Q: Which surface does the binder cover? The target is adenylate kinase from a Candidatus Aminicenantes bacterium: MRVILLGPPGGGKGTQGELIEKKYGFPKISTGDLLRREVQEKTTLGEMAKAEMNQGELVKDDIVIEMIKHKIFQPDCKRGYILDGFPRNVGQARRLEEIEEKRQEIVIDIHLSEQTLIQRLSARRICSSCGAIYNLLARNPRKEGTCDICGSELIQREDDVPEVIKERLKVYHEQTEALIDYYSRKKVYFRIDGEGKVETISKNIYSILDREIAKSRVMEAAR

The starting design is an 87-residue minibinder: GRSREEREELMRFIEFDLYLGFDEDEFDSEEEEEREMREIARLLEEFREAIDRRDREAFIDLLFEAAGYLDYSTLSEIYERFLDLFR

A: It covers a broad, arginine-rich surface. Binder helices 1 and 2 face target R124, I133, R139, R157 and R168, while helices 3 and 4 meet a hydrophobic patch around target L35, M53 and V59. All structures and outcomes here are computed, not measured, with binding judged by a model's score for the interface.

Q: Take each binder variant against its parent, the best design so far. What do E33R and A67G do?

A: The variant is a better predicted binder and becomes the parent. G67, in helix 3, trades alanine's contact with target G32 and R36 for a backbone hydrogen bond to target D33, perhaps because glycine allows a closer approach. R33, in helix 2, puts like charge beside target R139, but binder E30 gains a salt bridge there. Neither substitution can be credited alone.

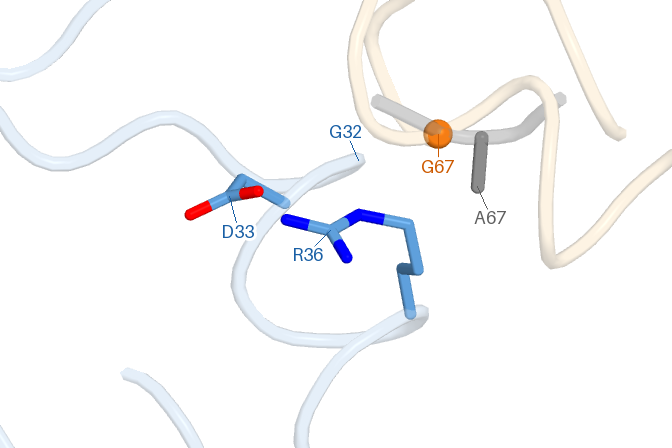
A67G beside target G32, D33 and R36, with the old side chain gray, the new one orange and target residues blue. Only one of the repeated predictions is pictured each time, with dashes for its possible hydrogen bonds; only those that persist from model to model count as bonds in the text.

Q: What about Y19W with E77I?

A: Predicted binding is about the same, so the parent stays. In helix 1, Y19 lies against target L121, R124 and I133 and hydrogen-bonds to Y134 and N135, whereas tryptophan only grazes R124. In helix 4, I77 gives up salt bridges to target R88 and R168. These losses leave the tie unexplained.

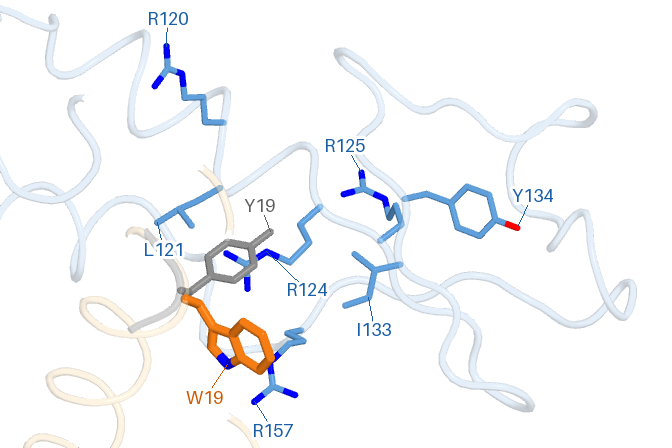
Y19W with target L121, R124, I133 and Y134.

Q: And F64W with I78Q?

A: This scores far below the parent, with no reliable placement of the binder. F64, in helix 3, nestles among target L35, V39, K50 and M53, where tryptophan may be too bulky. I78 hardly reaches the target, but a polar replacement could unsettle helix 4, so either may be responsible.

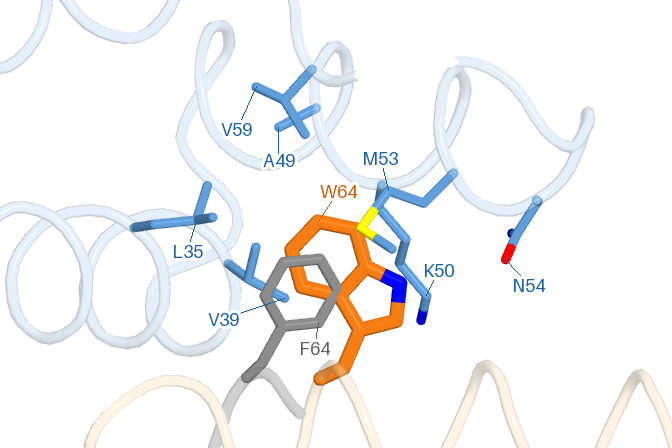
F64W among target L35, V39, K50 and M53.

Q: How do E15D, Y19V and M37Y fare?

A: They score level with the parent and are set aside. D15 keeps the salt bridge to target R157 and adds R124, while the small V19 retains only R124. Residue 37 shifts from target Y134 to I133 and R139. Gains may offset losses.

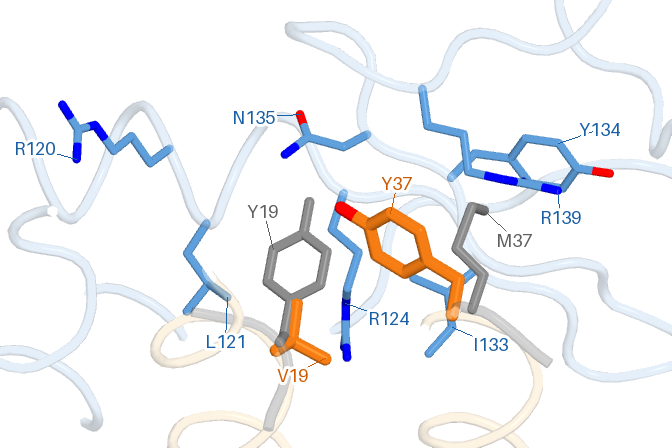
Y19V and M37Y near target R124, I133, Y134 and R139.

Q: What happens with F13M and F16L in helix 1?

A: The predicted effect is neutral. Methionine still rests on target R168, and leucine keeps target L121 and V164 while losing I165 and R168. Nonpolar side chains without rings seem sufficient here.

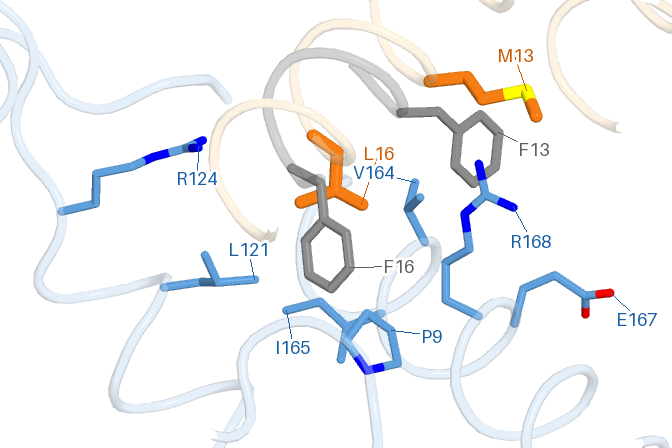
F16L and F13M near target L121, V164, I165 and R168.

Q: What of Y19E, R33E and Y72W?

A: Predicted binding is essentially unchanged. E19 forms salt bridges with target R124 and R157, and E33 pairs with R139 as binder E30 lets go. In helix 4, W72 loses tyrosine's hydrogen bonds to target V59 and D61 but lies against L35, M53 and V59. Reverting position 33 without an evident cost hints that G67 matters more to the earlier gain.

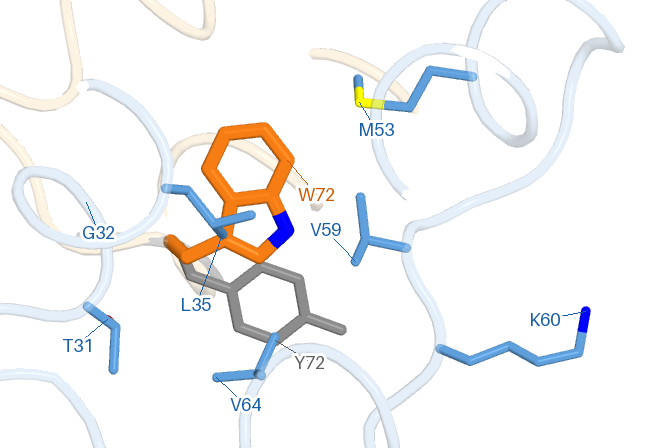
Y72W with target T31, L35, M53 and V59.

Q: And D23E, D25K and A41R?

A: Predicted binding is stronger, and this becomes the parent. In helix 1, the longer E23 exchanges a hydrogen bond to target N135 for a salt bridge with R124. In helix 2, R41 hydrogen-bonds to the backbone of target C130, where alanine touched G131. Loop residue 25 goes from brushing target T15 to no lasting contact. Binder R12 also gains a salt bridge to target D159. Longer reach may help, though no substitution is isolated.

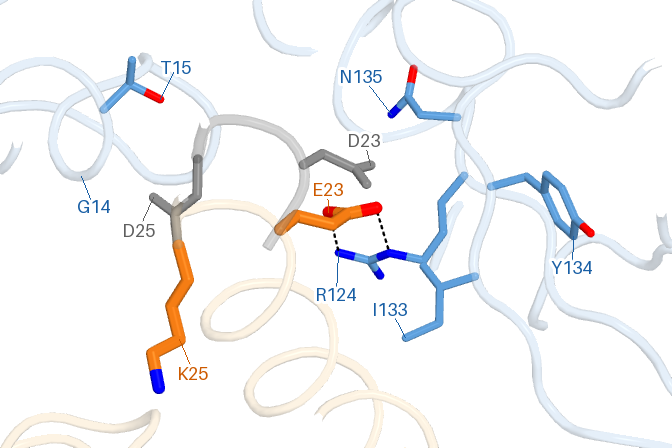
D23E and D25K near target T15, R124 and N135.

Q: What does Y19E do alongside Y79F?

A: The variant ties with its parent. E19 trades ring contacts with target R124 and I126 for a salt bridge to R157. In helix 4, F79 loses the hydrogen bond to target M53's backbone but still covers M53 and L58, suggesting that the hydroxyl is dispensable.

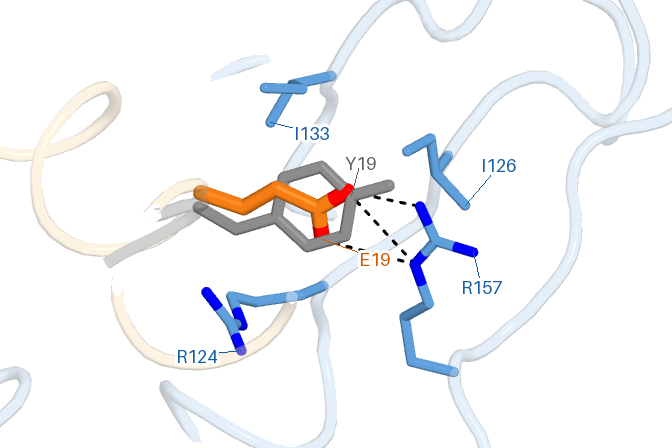
Y19E with target R124, I126, I133 and R157.

Q: How about F16Y, R56N and L83S?

A: This is a poorer predicted binder and is dropped. Y16 moves from target D159, I165 and R168 to V161 and V164, and its hydroxyl may suit this partly nonpolar site badly. The shorter N56 loses the hydrogen bond to target N54's backbone, and S83 leaves target G56. Any of these could contribute.

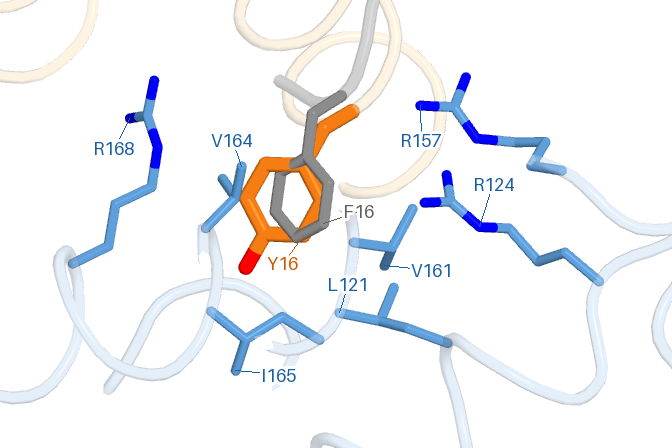
F16Y near target V161, V164, I165 and R168.

Q: What follows from E26Q, D28E and L63N?

A: The score hardly moves. Loop residue Q26 keeps hydrogen bonds to target T15 and E18 while removing like charge near E18, with no evident reward. Residue 28 stays off the target, and N63 touches target M53 more than leucine does.

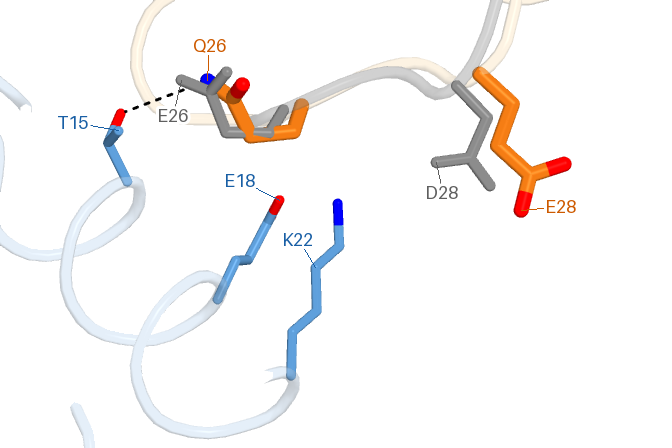
E26Q and D28E near target T15, E18 and K22.

Q: And T74E with Y79F?

A: The predicted effect is again neutral. Residue 74, in helix 4, loses only a marginal contact with target R88, and F79 still covers target M53 and L58 without the hydroxyl.

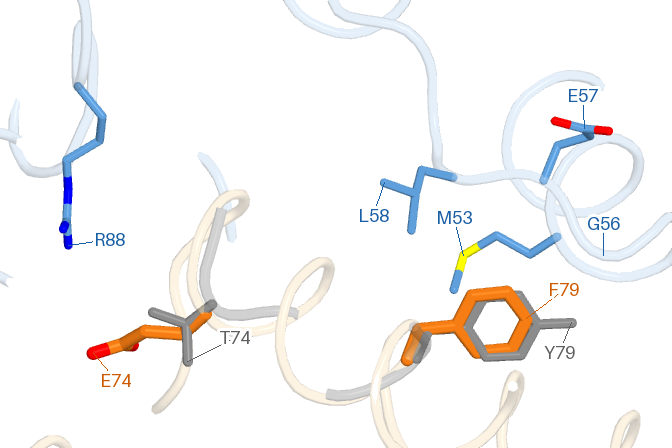
Y79F and T74E near target M53, L58 and R88.

Q: What do R12Q, E24D and E26D change?

A: The variant scores on a par with the parent. Q12 replaces salt bridges to target E158 and D159 with a hydrogen bond to E158. D24 moves from target G10 to hydrogen bonds with G14 and T15, and D26 leaves T15 but pairs with target K22. These polar contacts appear exchangeable.

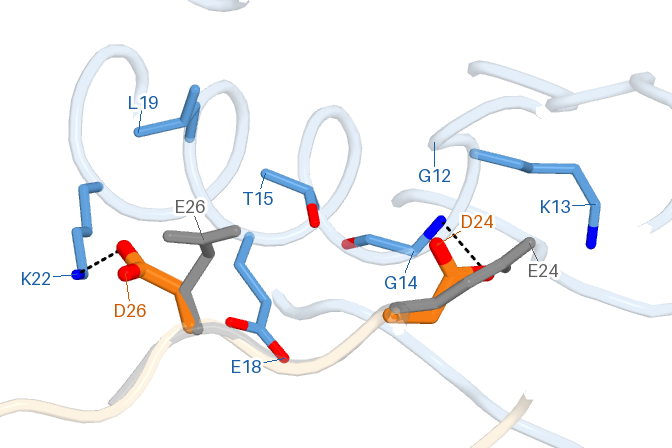
E24D and E26D beside target G14, T15, E18 and K22.

Q: What about E26Y, I60L and G67E?

A: Predicted binding is far weaker, and the complex is too uncertain to read new contacts from. In the parent, E26 hydrogen-bonds to target T15, I60 lies against target M53 and N54, and G67 meets target D33's backbone. Glutamate at 67 could crowd that spot and repel D33, though the other substitutions may share the blame.

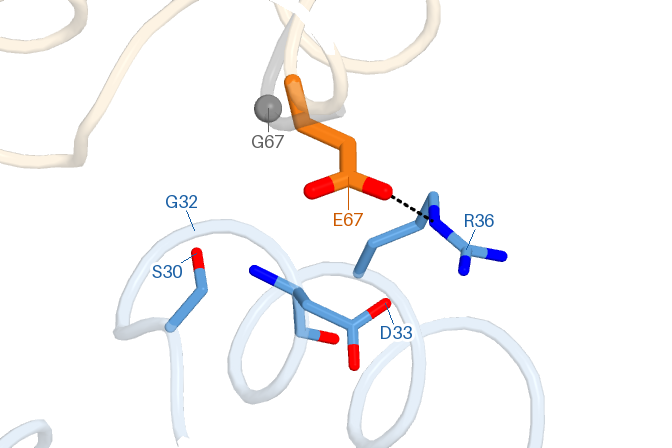
G67E beside target S30, G32, D33 and R36.

Q: How do Y19E, Y72F and Y79F do together?

A: They match the parent's score. E19 pairs with target R157, and both phenylalanines lose hydroxyl hydrogen bonds while keeping most nonpolar contacts. F72 still lies against target T31, V59 and V64, which may be what counts.

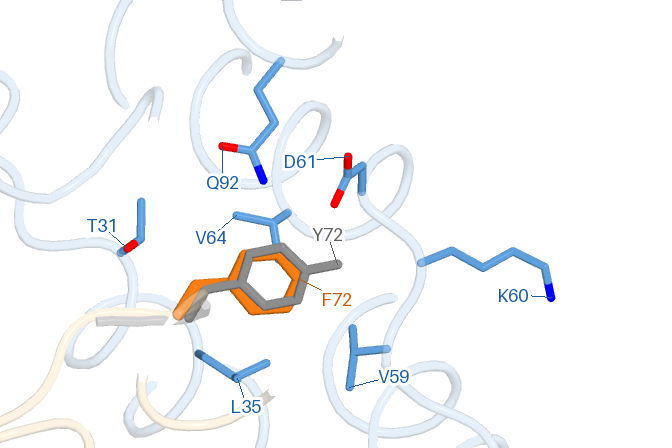
Y72F with target T31, V59, D61 and V64.

Q: And Y19E, R48E and Y72V?

A: Predicted binding holds steady. E19 bridges to target R124 and R157, and residue 48 makes no lasting contact with either charge. Even valine at 72 touches target L35, V59 and V64 and keeps its backbone hydrogen bond to T31, so a ring seems optional.

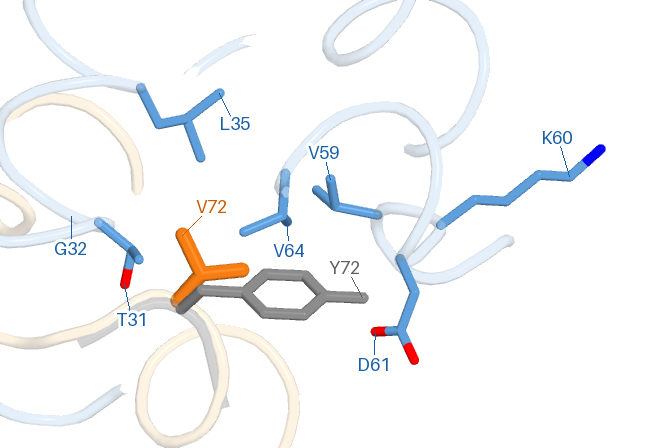
Y72V with target T31, L35, V59 and V64.

Q: What about L20I with M37E?

A: The variant is no better or worse by the score, so the parent stays. I20 keeps target P9 and adds L121. E37 keeps target A132 and I133 and adds a hydrogen bond to I133's backbone. The extra contacts bring no clear predicted gain.

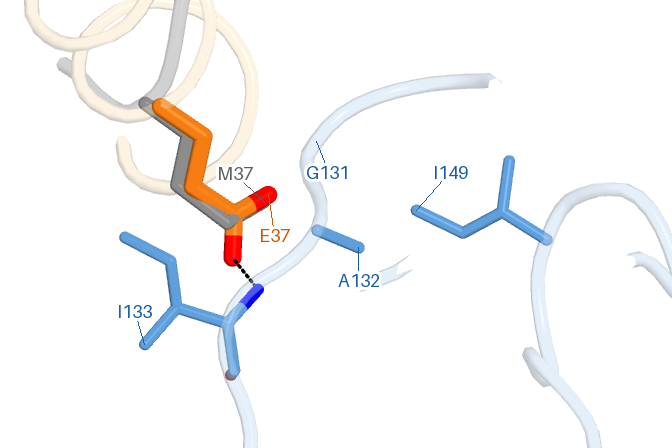
M37E beside target G131, A132, I133 and I149.

Q: Which design is best overall?

A: The one carrying E33R, A67G, D23E, D25K and A41R, which scores above the start and has a confidently predicted interface: GRSREEREELMRFIEFDLYLGFEEKEFDSEEEREREMREIRRLLEEFREAIDRRDREAFIDLLFEAGGYLDYSTLSEIYERFLDLFR

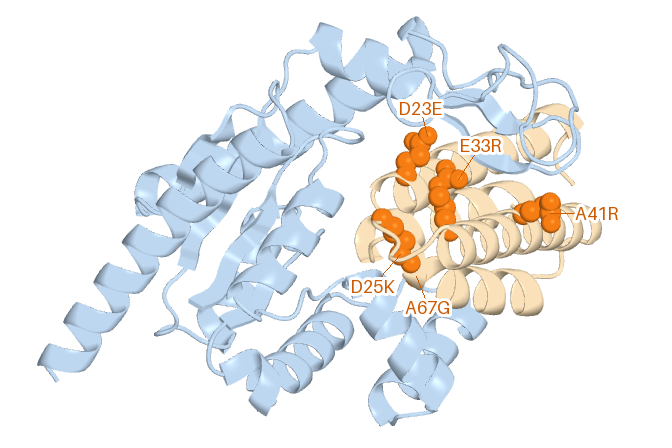
The final complex, with the target pale blue, the binder pale orange and side chains that differ from the start as orange spheres.

Q: What does this target want from a binder?

A: The predictions favor binder F64 in the patch around target L35 and M53, glycine at 67 against target D33, and nonpolar side chains at 16, 72 and 79, with no apparent need for hydroxyls. They also favor acidic residues at 15, 17 and 23 facing target R157, R168 and R124, and a long hydrogen-bond donor at 41. Positions 19 and 37 accept varied chemistry.

They argue against added bulk at 64, bulk or negative charge at 67, and trimming 56 and 83 while placing tyrosine at 16. All these preferences are inferred from contacts and grouped substitutions, so each single position remains uncertain.